Substitutions in a nanobody against a polymerase nucleotidyl transferase domain

This site asks a binder to cover hydrophobic side chains while pairing with charges of both signs. It combines a nonpolar patch, a group of aspartates, and a helical stretch bearing leucine and arginine. The target is a polymerase nucleotidyl transferase domain-containing protein from the Terrabacteria group.

Target sequence, possibly one domain of the protein: MDMEKIREIAVPILQRHGVAKAFVFGSYAKGKQGEDSDIDILIEYAPGARKSLLTHAKLINELREALQKDVDVVTEASLSPYFREKVLRERRAIL

Starting nanobody: EVQLVESGGGVVQPGGSLRLSCAASGFTISKFRLYWYRQAAGIERELIASISKKGYAAYVDSVKGRFTISRDNSENTMYLQMNSLRAEDTGLYYCTADRFYVPAGKPYLDTYWGQGTLVTVSS

Predicted structure:
């Protein structure tokens, strides 16, 4: 699975969940993914989007099923300062 | 045998603190997302905190700023630091772990649960 396929599958799901911006980071963004690699996605919800731990979990499960891969979805608020810099450096936009 | 065991629950006064532990055996937590749920008497279990495989934490609004989830993969253990406890935090606290994987194109979600540890916040 490559970046274009991830975008094709993930973007409609992300948009239905009120996501305004999204990026892939980690192994898939660097082209170093293996068969067991997770897809790491950084998101920004649209202003006024309803978000909760439950809606975030539903988004993750929809992405898992559609991509047939495990998926980590994070927001800027959930990133540590160290991981934030690394993620911003390696991220690639998909939405 | 796969097992999750919570500990650290007890009785504490409002404003107090507790640290819960969730020790895993029979599997390594490194491939799993981890969660804390709580259940007050007569109410459905409520998801209160999650932590990704890479340590990204998320919380419900009612505990955000007071509770901190963390994981230590080398100790095969997850934690919940609970500060500024309130009476409404009283309940049975469970840890869970899940892993999504697709052997031979068929998706599976493994989910494991602990037995719970009781937290009582009362004067």
């Amino acid at each position: 699975m490559d970046m274009e396929k991830i975008r094709e599958i993930a973007v409609p799901i992300l948009q239905r969940h009120g996501v305004a911006k999204a990026f892939v980071f980690g192994s898939y963004a660097k082209g170093k993914q293996g068969e067991d690699s997770d897809i790491d996605i950084l998101i920004e919800y649209a202003p006024g989007a309803r978000k909760s731990l439950l809606t975030h979990a539903k988004l993750i499960n929809e992405l898992r099923e559609a991509l047939q891969k495990d998926v980590d979805v994070v927001t800027e608020a959930s990133l540590s300062p160290y991981f934030r810099e690394k993620v911003l450096r390696e991220r690639r936009a998909i939405l | 045998e796969v097992q999750l065991v919570e500990s650290g629950g007890g009785v504490v006064q409002p404003g107090g603190s507790l640290r819960l532990s969730c020790a895993a055996s029979g599997f390594t937590i490194s491939k799993f997302r981890l969660y804390w749920y709580r259940q007050a008497a007569g109410i459905e279990r409520e998801l209160i905190a999650s932590i990704s495989k890479k340590g990204y934490a998320a919380y419900v609004d009612s505990v955000k700023g007071r509770f901190t989830i963390s994981r230590d993969n080398s100790e095969n253990t997850m934690y919940l630091q609970m500060n500024s406890l309130r009476a409404e935090d009283t309940g049975l606290y469970y840890c869970t772990a899940d892993r999504f994987y697709v052997p031979a194109g068929k998706p599976y979600l493994d989910t494991y649960w602990g037995q719970g540890t009781l937290v009582t916040v009362s004067s």

Numbering is sequential along each chain and follows no antibody scheme. All structures and binding outcomes here are computed estimates, and none has been measured.

At the start, the binder's CDR2 sets Tyr56 against target Phe25, Val74, Leu79 and Phe83. Binder Arg33, Lys53 and Lys54 pair with the target's aspartates, while framework Leu47 and Val60 rest on target Leu53. In CDR3, Asp98 pairs with target Arg64, and Phe100 and Val102 meet the loop that follows it. Each mutant is made from and compared with the parent, the best design so far.

1. With S52F and G105T, computed binding goes down. In CDR2, binder Ser52 only grazes target Asp72, whereas phenylalanine presses against Asp72 and Val74. Position 105 in CDR3 stays at the fringe of target Gln68. The ring may crowd a carboxylate that prefers polar company, but neither substitution is tested alone.

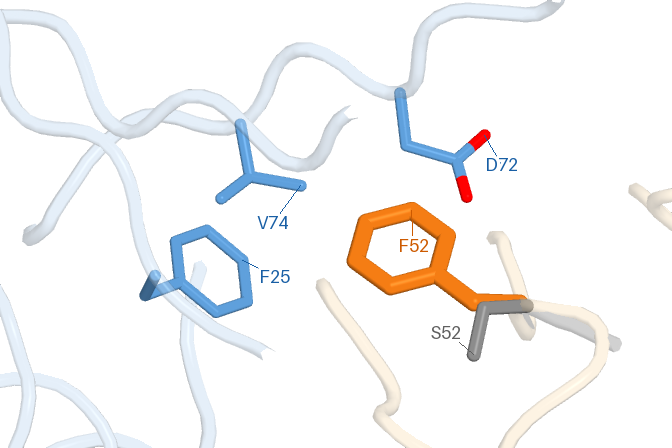
S52F with the old binder laid onto the new pose, showing the old side chain in gray, the new in orange, and target Phe25, Asp72 and Val74 in blue. In every panel, a dashed line is a polar contact in that particular model; the description keeps to bonds found in a majority of the models.

2. The Y56E, P107L mutant is a far poorer predicted binder. Binder Tyr56 covers the nonpolar patch in the parent, and CDR3 Pro107 just reaches target Gln68. The mutant cannot be placed reliably. Burying a carboxylate in that patch would probably be costly, though losing the proline could also alter the loop.

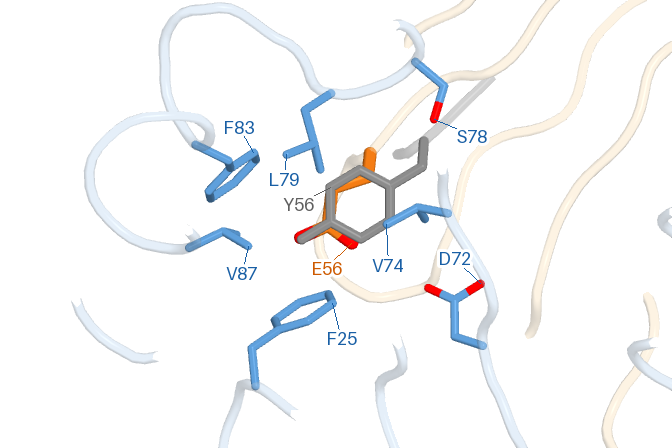
Y56E beside target Phe25, Val74, Leu79 and Phe83.

3. R33Y with Y56R makes predicted binding much weaker. The pair removes both the salt bridge from CDR1 Arg33 to target Asp72 and the aromatic ring on the nonpolar patch. Either loss could matter, and there is no trustworthy bound structure to show what the new side chains do.

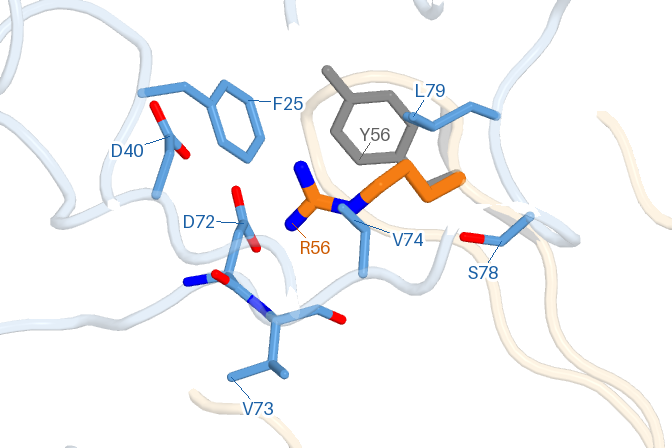
Y56R laid onto the parent's pose, near target Phe25, Asp40, Asp72, Val74 and Leu79.

4. F100D is far less likely to bind, by the model. The parent's Phe100 lies across target Arg64, Gln68, Lys69 and Asp70, where a helix gives way to a loop. The mutant's placement is uncertain, but aspartate presumably lacks the surface to fill this space and may be repelled by target Asp70.

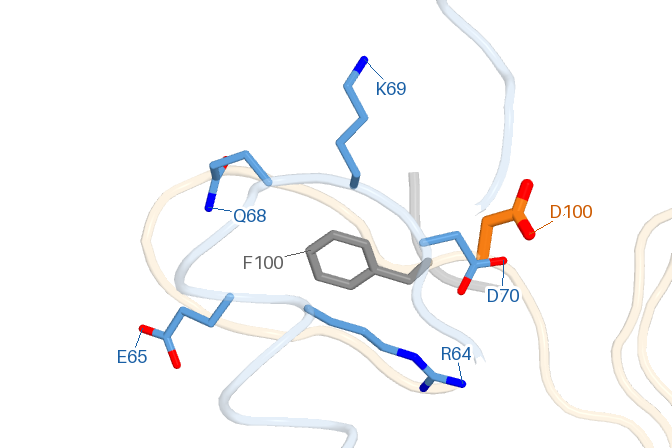
F100D with target Arg64, Glu65, Gln68, Lys69 and Asp70.

5. For L109E, predicted affinity is much lower. Leu109 in CDR3 brushes target Arg64, and the glutamate keeps no consistent contact with the target. An acid near an arginine might seem attractive, yet no salt bridge forms. So small a change in contacts does not explain so large a drop.

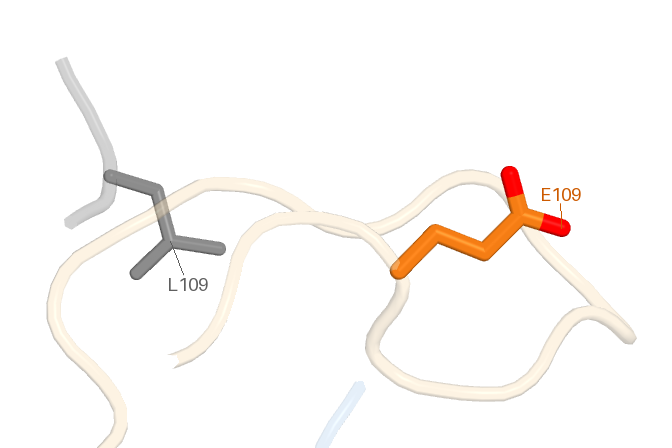
L109E with the old binder laid onto the new pose and no target residue close enough to draw.

6. G105A sends computed binding sharply down. Binder Gly105 hardly meets target Gln68, and the mutant has no dependable pose. Glycine can adopt backbone angles that alanine disfavors, so the cost may lie in the shape of CDR3.

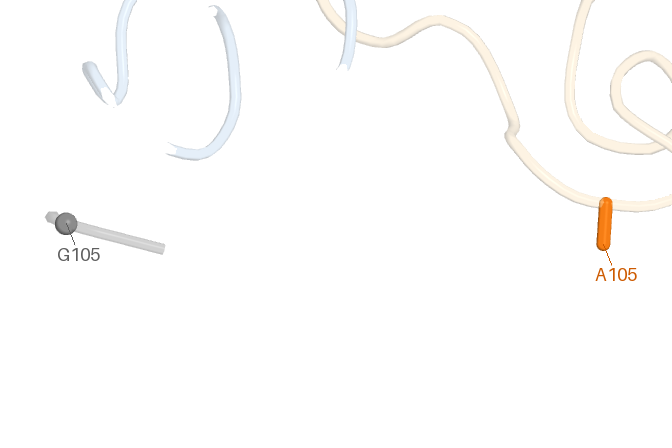
G105A laid onto the parent's pose, with no target residue close enough to draw.

7. Together, K53H and Y56F give much weaker predicted binding. The parent's Lys53 forms salt bridges with target Asp38 and Asp70, which a shorter, mostly neutral histidine is unlikely to keep. Phe56 retains the ring and loses only the hydroxyl. The lost charge is a plausible cause, but no reliable complex emerges to check it against.

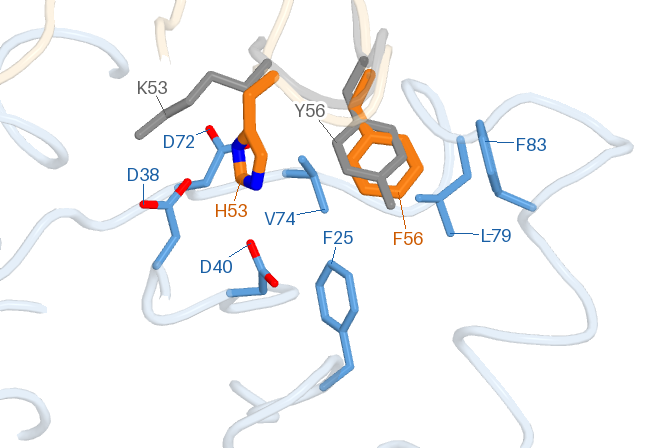
K53H and Y56F with target Asp38, Asp40, Phe25, Val74 and Phe83.

8. Y56M combined with F100E has far lower predicted affinity. The binder gives up its rings at both the nonpolar patch and the target's Gln68 loop, and its position becomes uncertain. Glu100 may share the problem of Asp100 in mutant 4, so methionine cannot be judged separately.

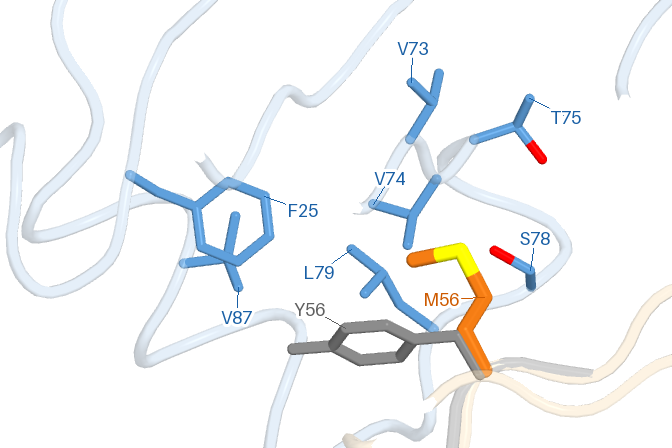
Y56M laid onto the parent's pose, among target Phe25, Val74, Leu79 and Val87.

9. A58L is a better predicted binder and becomes the parent. Ala58 in CDR2 scarcely reaches target Leu53, while leucine settles against Leu53, His56 and Ser78. The longer nonpolar side chain probably helps by extending the packing around a residue that the framework already touches.

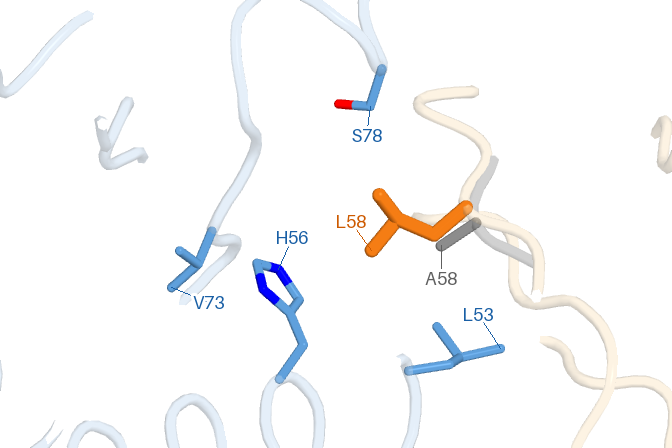
A58L with target Leu53, His56, Val73 and Ser78.

10. With D98W and V102E, the nanobody is much less likely to bind, by the model. Tryptophan cannot reproduce the salt bridge from binder Asp98 to target Arg64, and glutamate puts a charge where Val102 leans on target Gln68. No convincing pose results, and either substitution could be responsible.

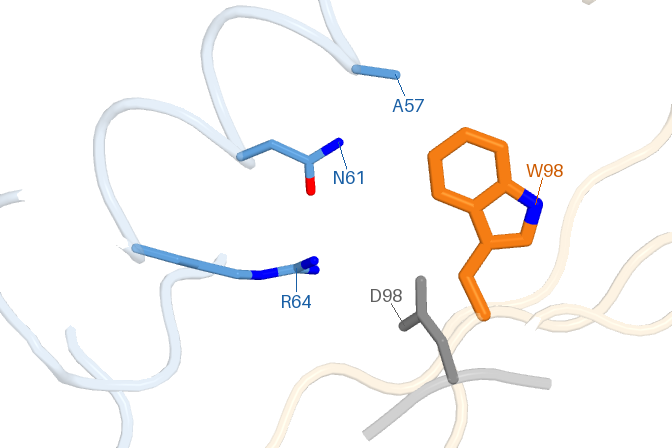
D98W near target Ala57, Asn61 and Arg64.

11. For L109R with T111V, predicted affinity is higher, and both substitutions join Leu58 in the new parent. Binder Arg109 sits close to target Arg64, a like charge, and CDR3 position 111 has no lasting target contact before or after. Those contacts do not explain the gain. Binder Arg33 now rests against target Ile60, which suggests an indirect adjustment of the interface.

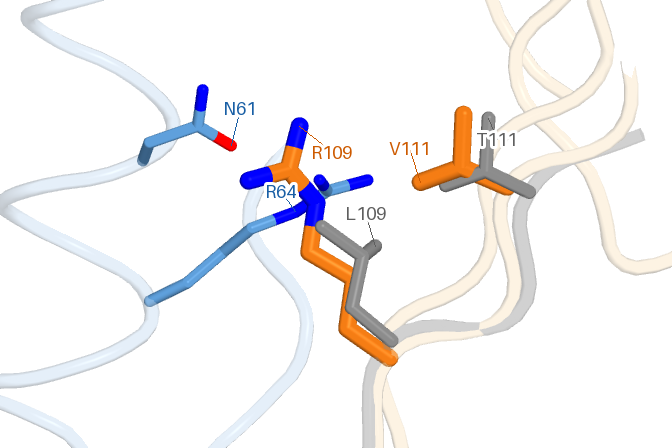
L109R and T111V with target Asn61 and Arg64.

12. Y56F with Y59W leaves computed binding about level, and the parent stays. Binder Phe56 still covers target Phe25, Val74, Leu79 and Phe83, though it misses Val87, which this parent's tyrosine reaches. Position 59 in CDR2 only skims target Leu53 with either ring. The hydroxyl at 56 thus looks dispensable, pointing toward K53H as the trouble in mutant 7, although the parents differ.

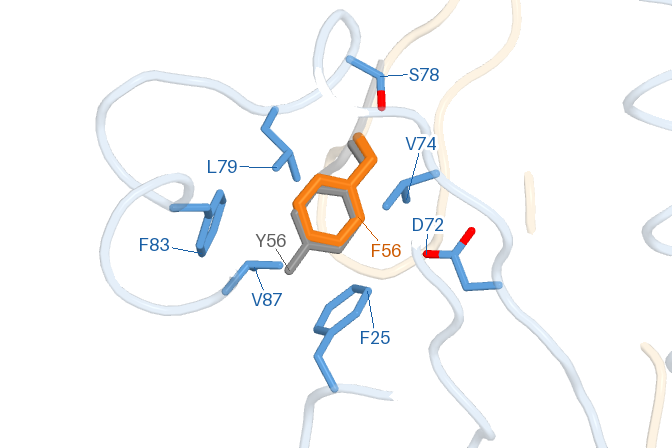
Y56F among target Phe25, Val74, Leu79, Phe83 and Val87.

13. F100Y has essentially unchanged predicted affinity and is not kept. Tyrosine preserves the ring's contacts with target Arg64, Glu65, Gln68, Lys69 and Asp70, and adds hydrogen bonds to Gln68 and the Arg64 backbone. These may only repay the cost of taking the hydroxyl out of water.

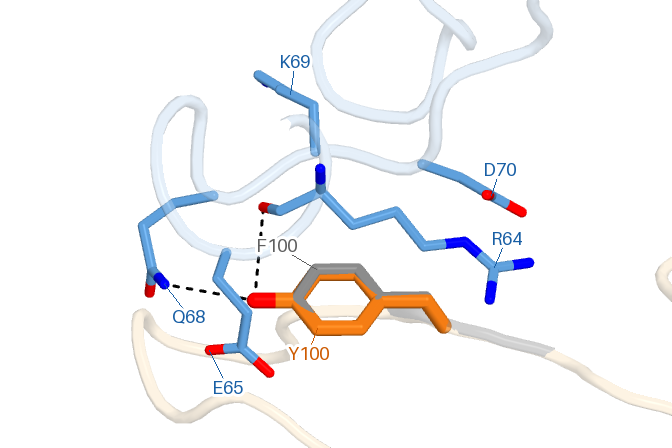
F100Y against target Arg64, Glu65, Gln68, Lys69 and Asp70.

14. K31Y is about as likely to bind as the parent, by the model, and is set aside. Lys31 in CDR1 has only marginal contact with target Asp70, and tyrosine finds no stable partner. This position appears to contribute little.

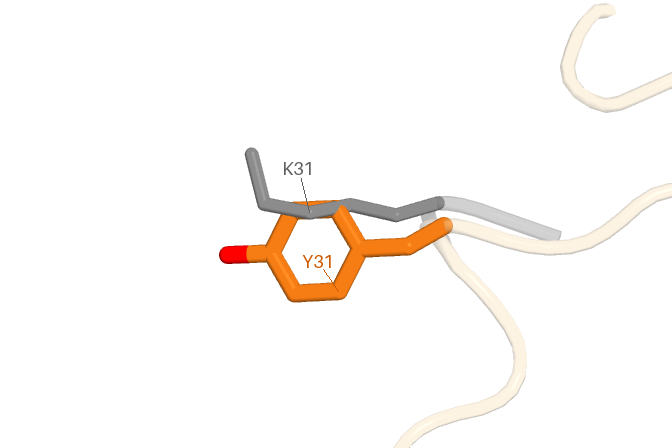
K31Y, with no target residue close enough to draw.

15. With D98P, predicted binding is far weaker. The substitution removes the binder carboxylate that pairs with target Arg64, and the complex can no longer be modelled with confidence. Proline also restricts the backbone, so both charge and loop shape may be involved.

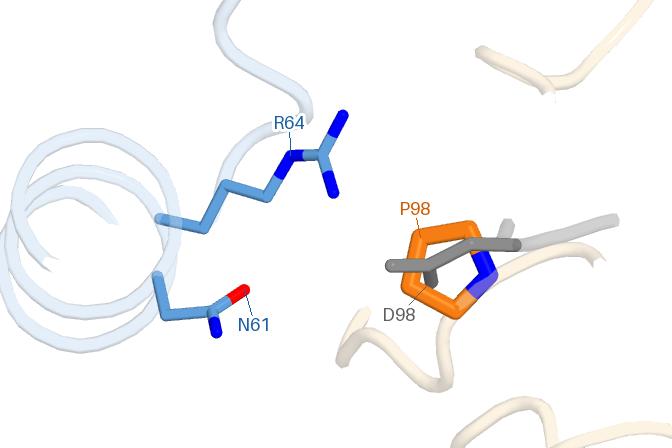
D98P beside target Asn61 and Arg64.

16. V102H is a poorer predicted binder. Where binder Val102 simply touches target Gln68, histidine contacts Gln68 and Lys69 and hydrogen-bonds to the Gln68 backbone. However, binder Phe100 loses its contact with target Glu65. The larger residue may gain its contacts by unsettling that nearby ring.

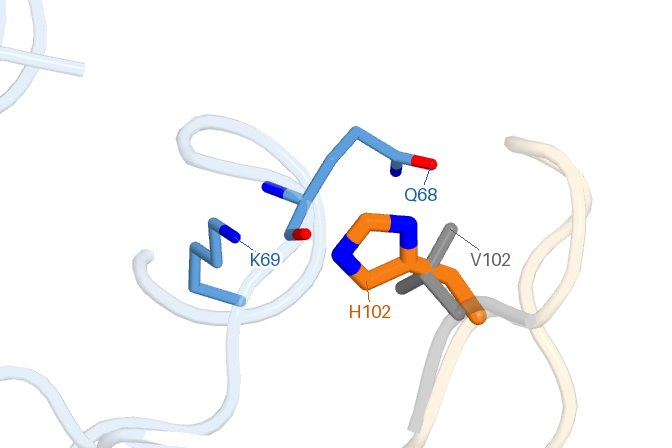
V102H with target Gln68 and Lys69.

17. For D98E with the reversion R109L, computed binding goes down. Binder Glu98 keeps the salt bridge to target Arg64, and Leu109 again only brushes that arginine. Binder Lys53 gains packing against target Asp38, and binder Arg33 escapes the like charge of Arg64. But Arg33 also leaves target Ile60, and binder Phe100 leaves target Glu65. This lost packing may outweigh the relief of repulsion, with either substitution a possible cause.

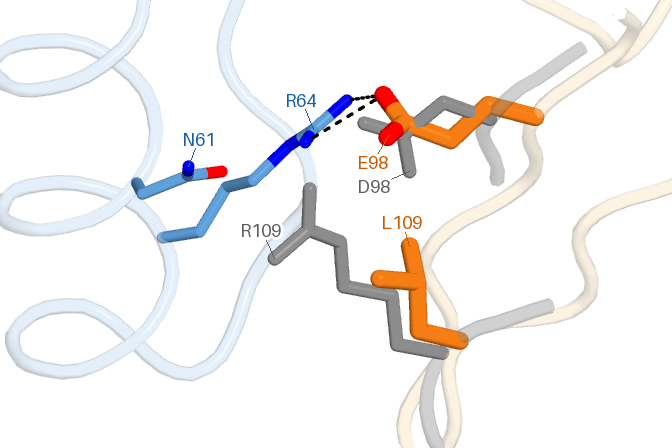
D98E and R109L near target Asn61 and Arg64.

18. A57R with the reversion L58A gives stronger predicted binding, and both are kept. Position 57 in CDR2 only grazes target Ser78, whether alanine or arginine. Ala58 gives up leucine's packing against target Leu53, His56 and Ser78, retaining a faint touch on Leu53. The contacts do not account for the improvement, and neither substitution can be credited alone.

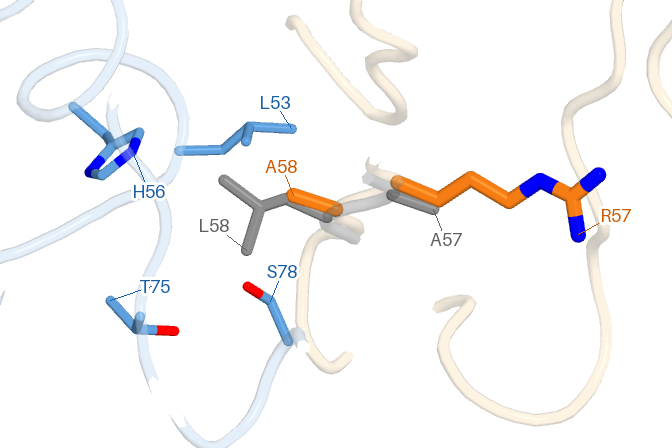
A57R and L58A with target Leu53, His56, Thr75 and Ser78.

Mutant 18 is the best design overall. It differs from the start by A57R, L109R and T111V, and is a far better predicted binder with a confidently modelled interface.

Final nanobody: EVQLVESGGGVVQPGGSLRLSCAASGFTISKFRLYWYRQAAGIERELIASISKKGYRAYVDSVKGRFTISRDNSENTMYLQMNSLRAEDTGLYYCTADRFYVPAGKPYRDVYWGQGTLVTVSS

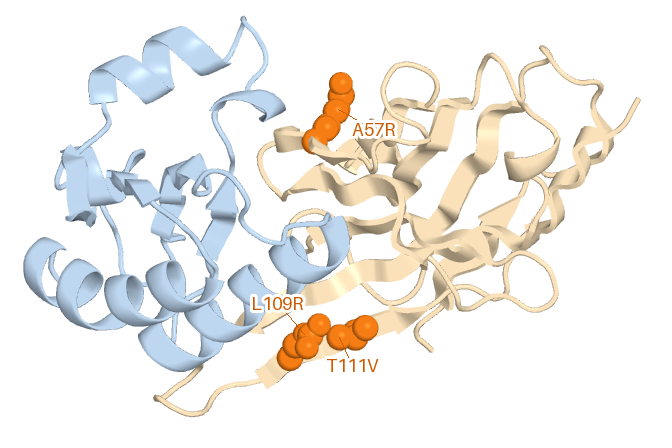
The whole final complex, with the target in pale blue, the binder in pale orange, and side chains that differ from the start as orange spheres.

For this target, the predictions favor aromatic rings at binder positions 56 and 100, the former on the nonpolar patch around target Phe25 and Val74, the latter across the stretch from target Arg64 to Asp70. Phenylalanine or tyrosine appears to serve at either. Complementary charges accompany the rings: binder Arg33 with target Asp72, Lys53 with target Asp38 and Asp70, Lys54 with target Asp40, and Asp98 with target Arg64. Framework Leu47 and Val60 cover target Leu53, although they, like Lys54, are never varied.

Around this core, the predictions favor keeping compact binder residues: Ser52, which hydrogen-bonds to target Asp72 in the final model, Val102 and Gly105. They also favor Arg109 with Val111 and Arg57 with Ala58, as pairs and for reasons the contacts leave open. The clearest things to avoid are aspartate at 100, glutamate at 109, proline at 98, alanine at 105 and histidine at 102. Charged residues at 56 and the loss of positive charge at 33 or 53 also look unfavorable, though that evidence comes only from double mutants.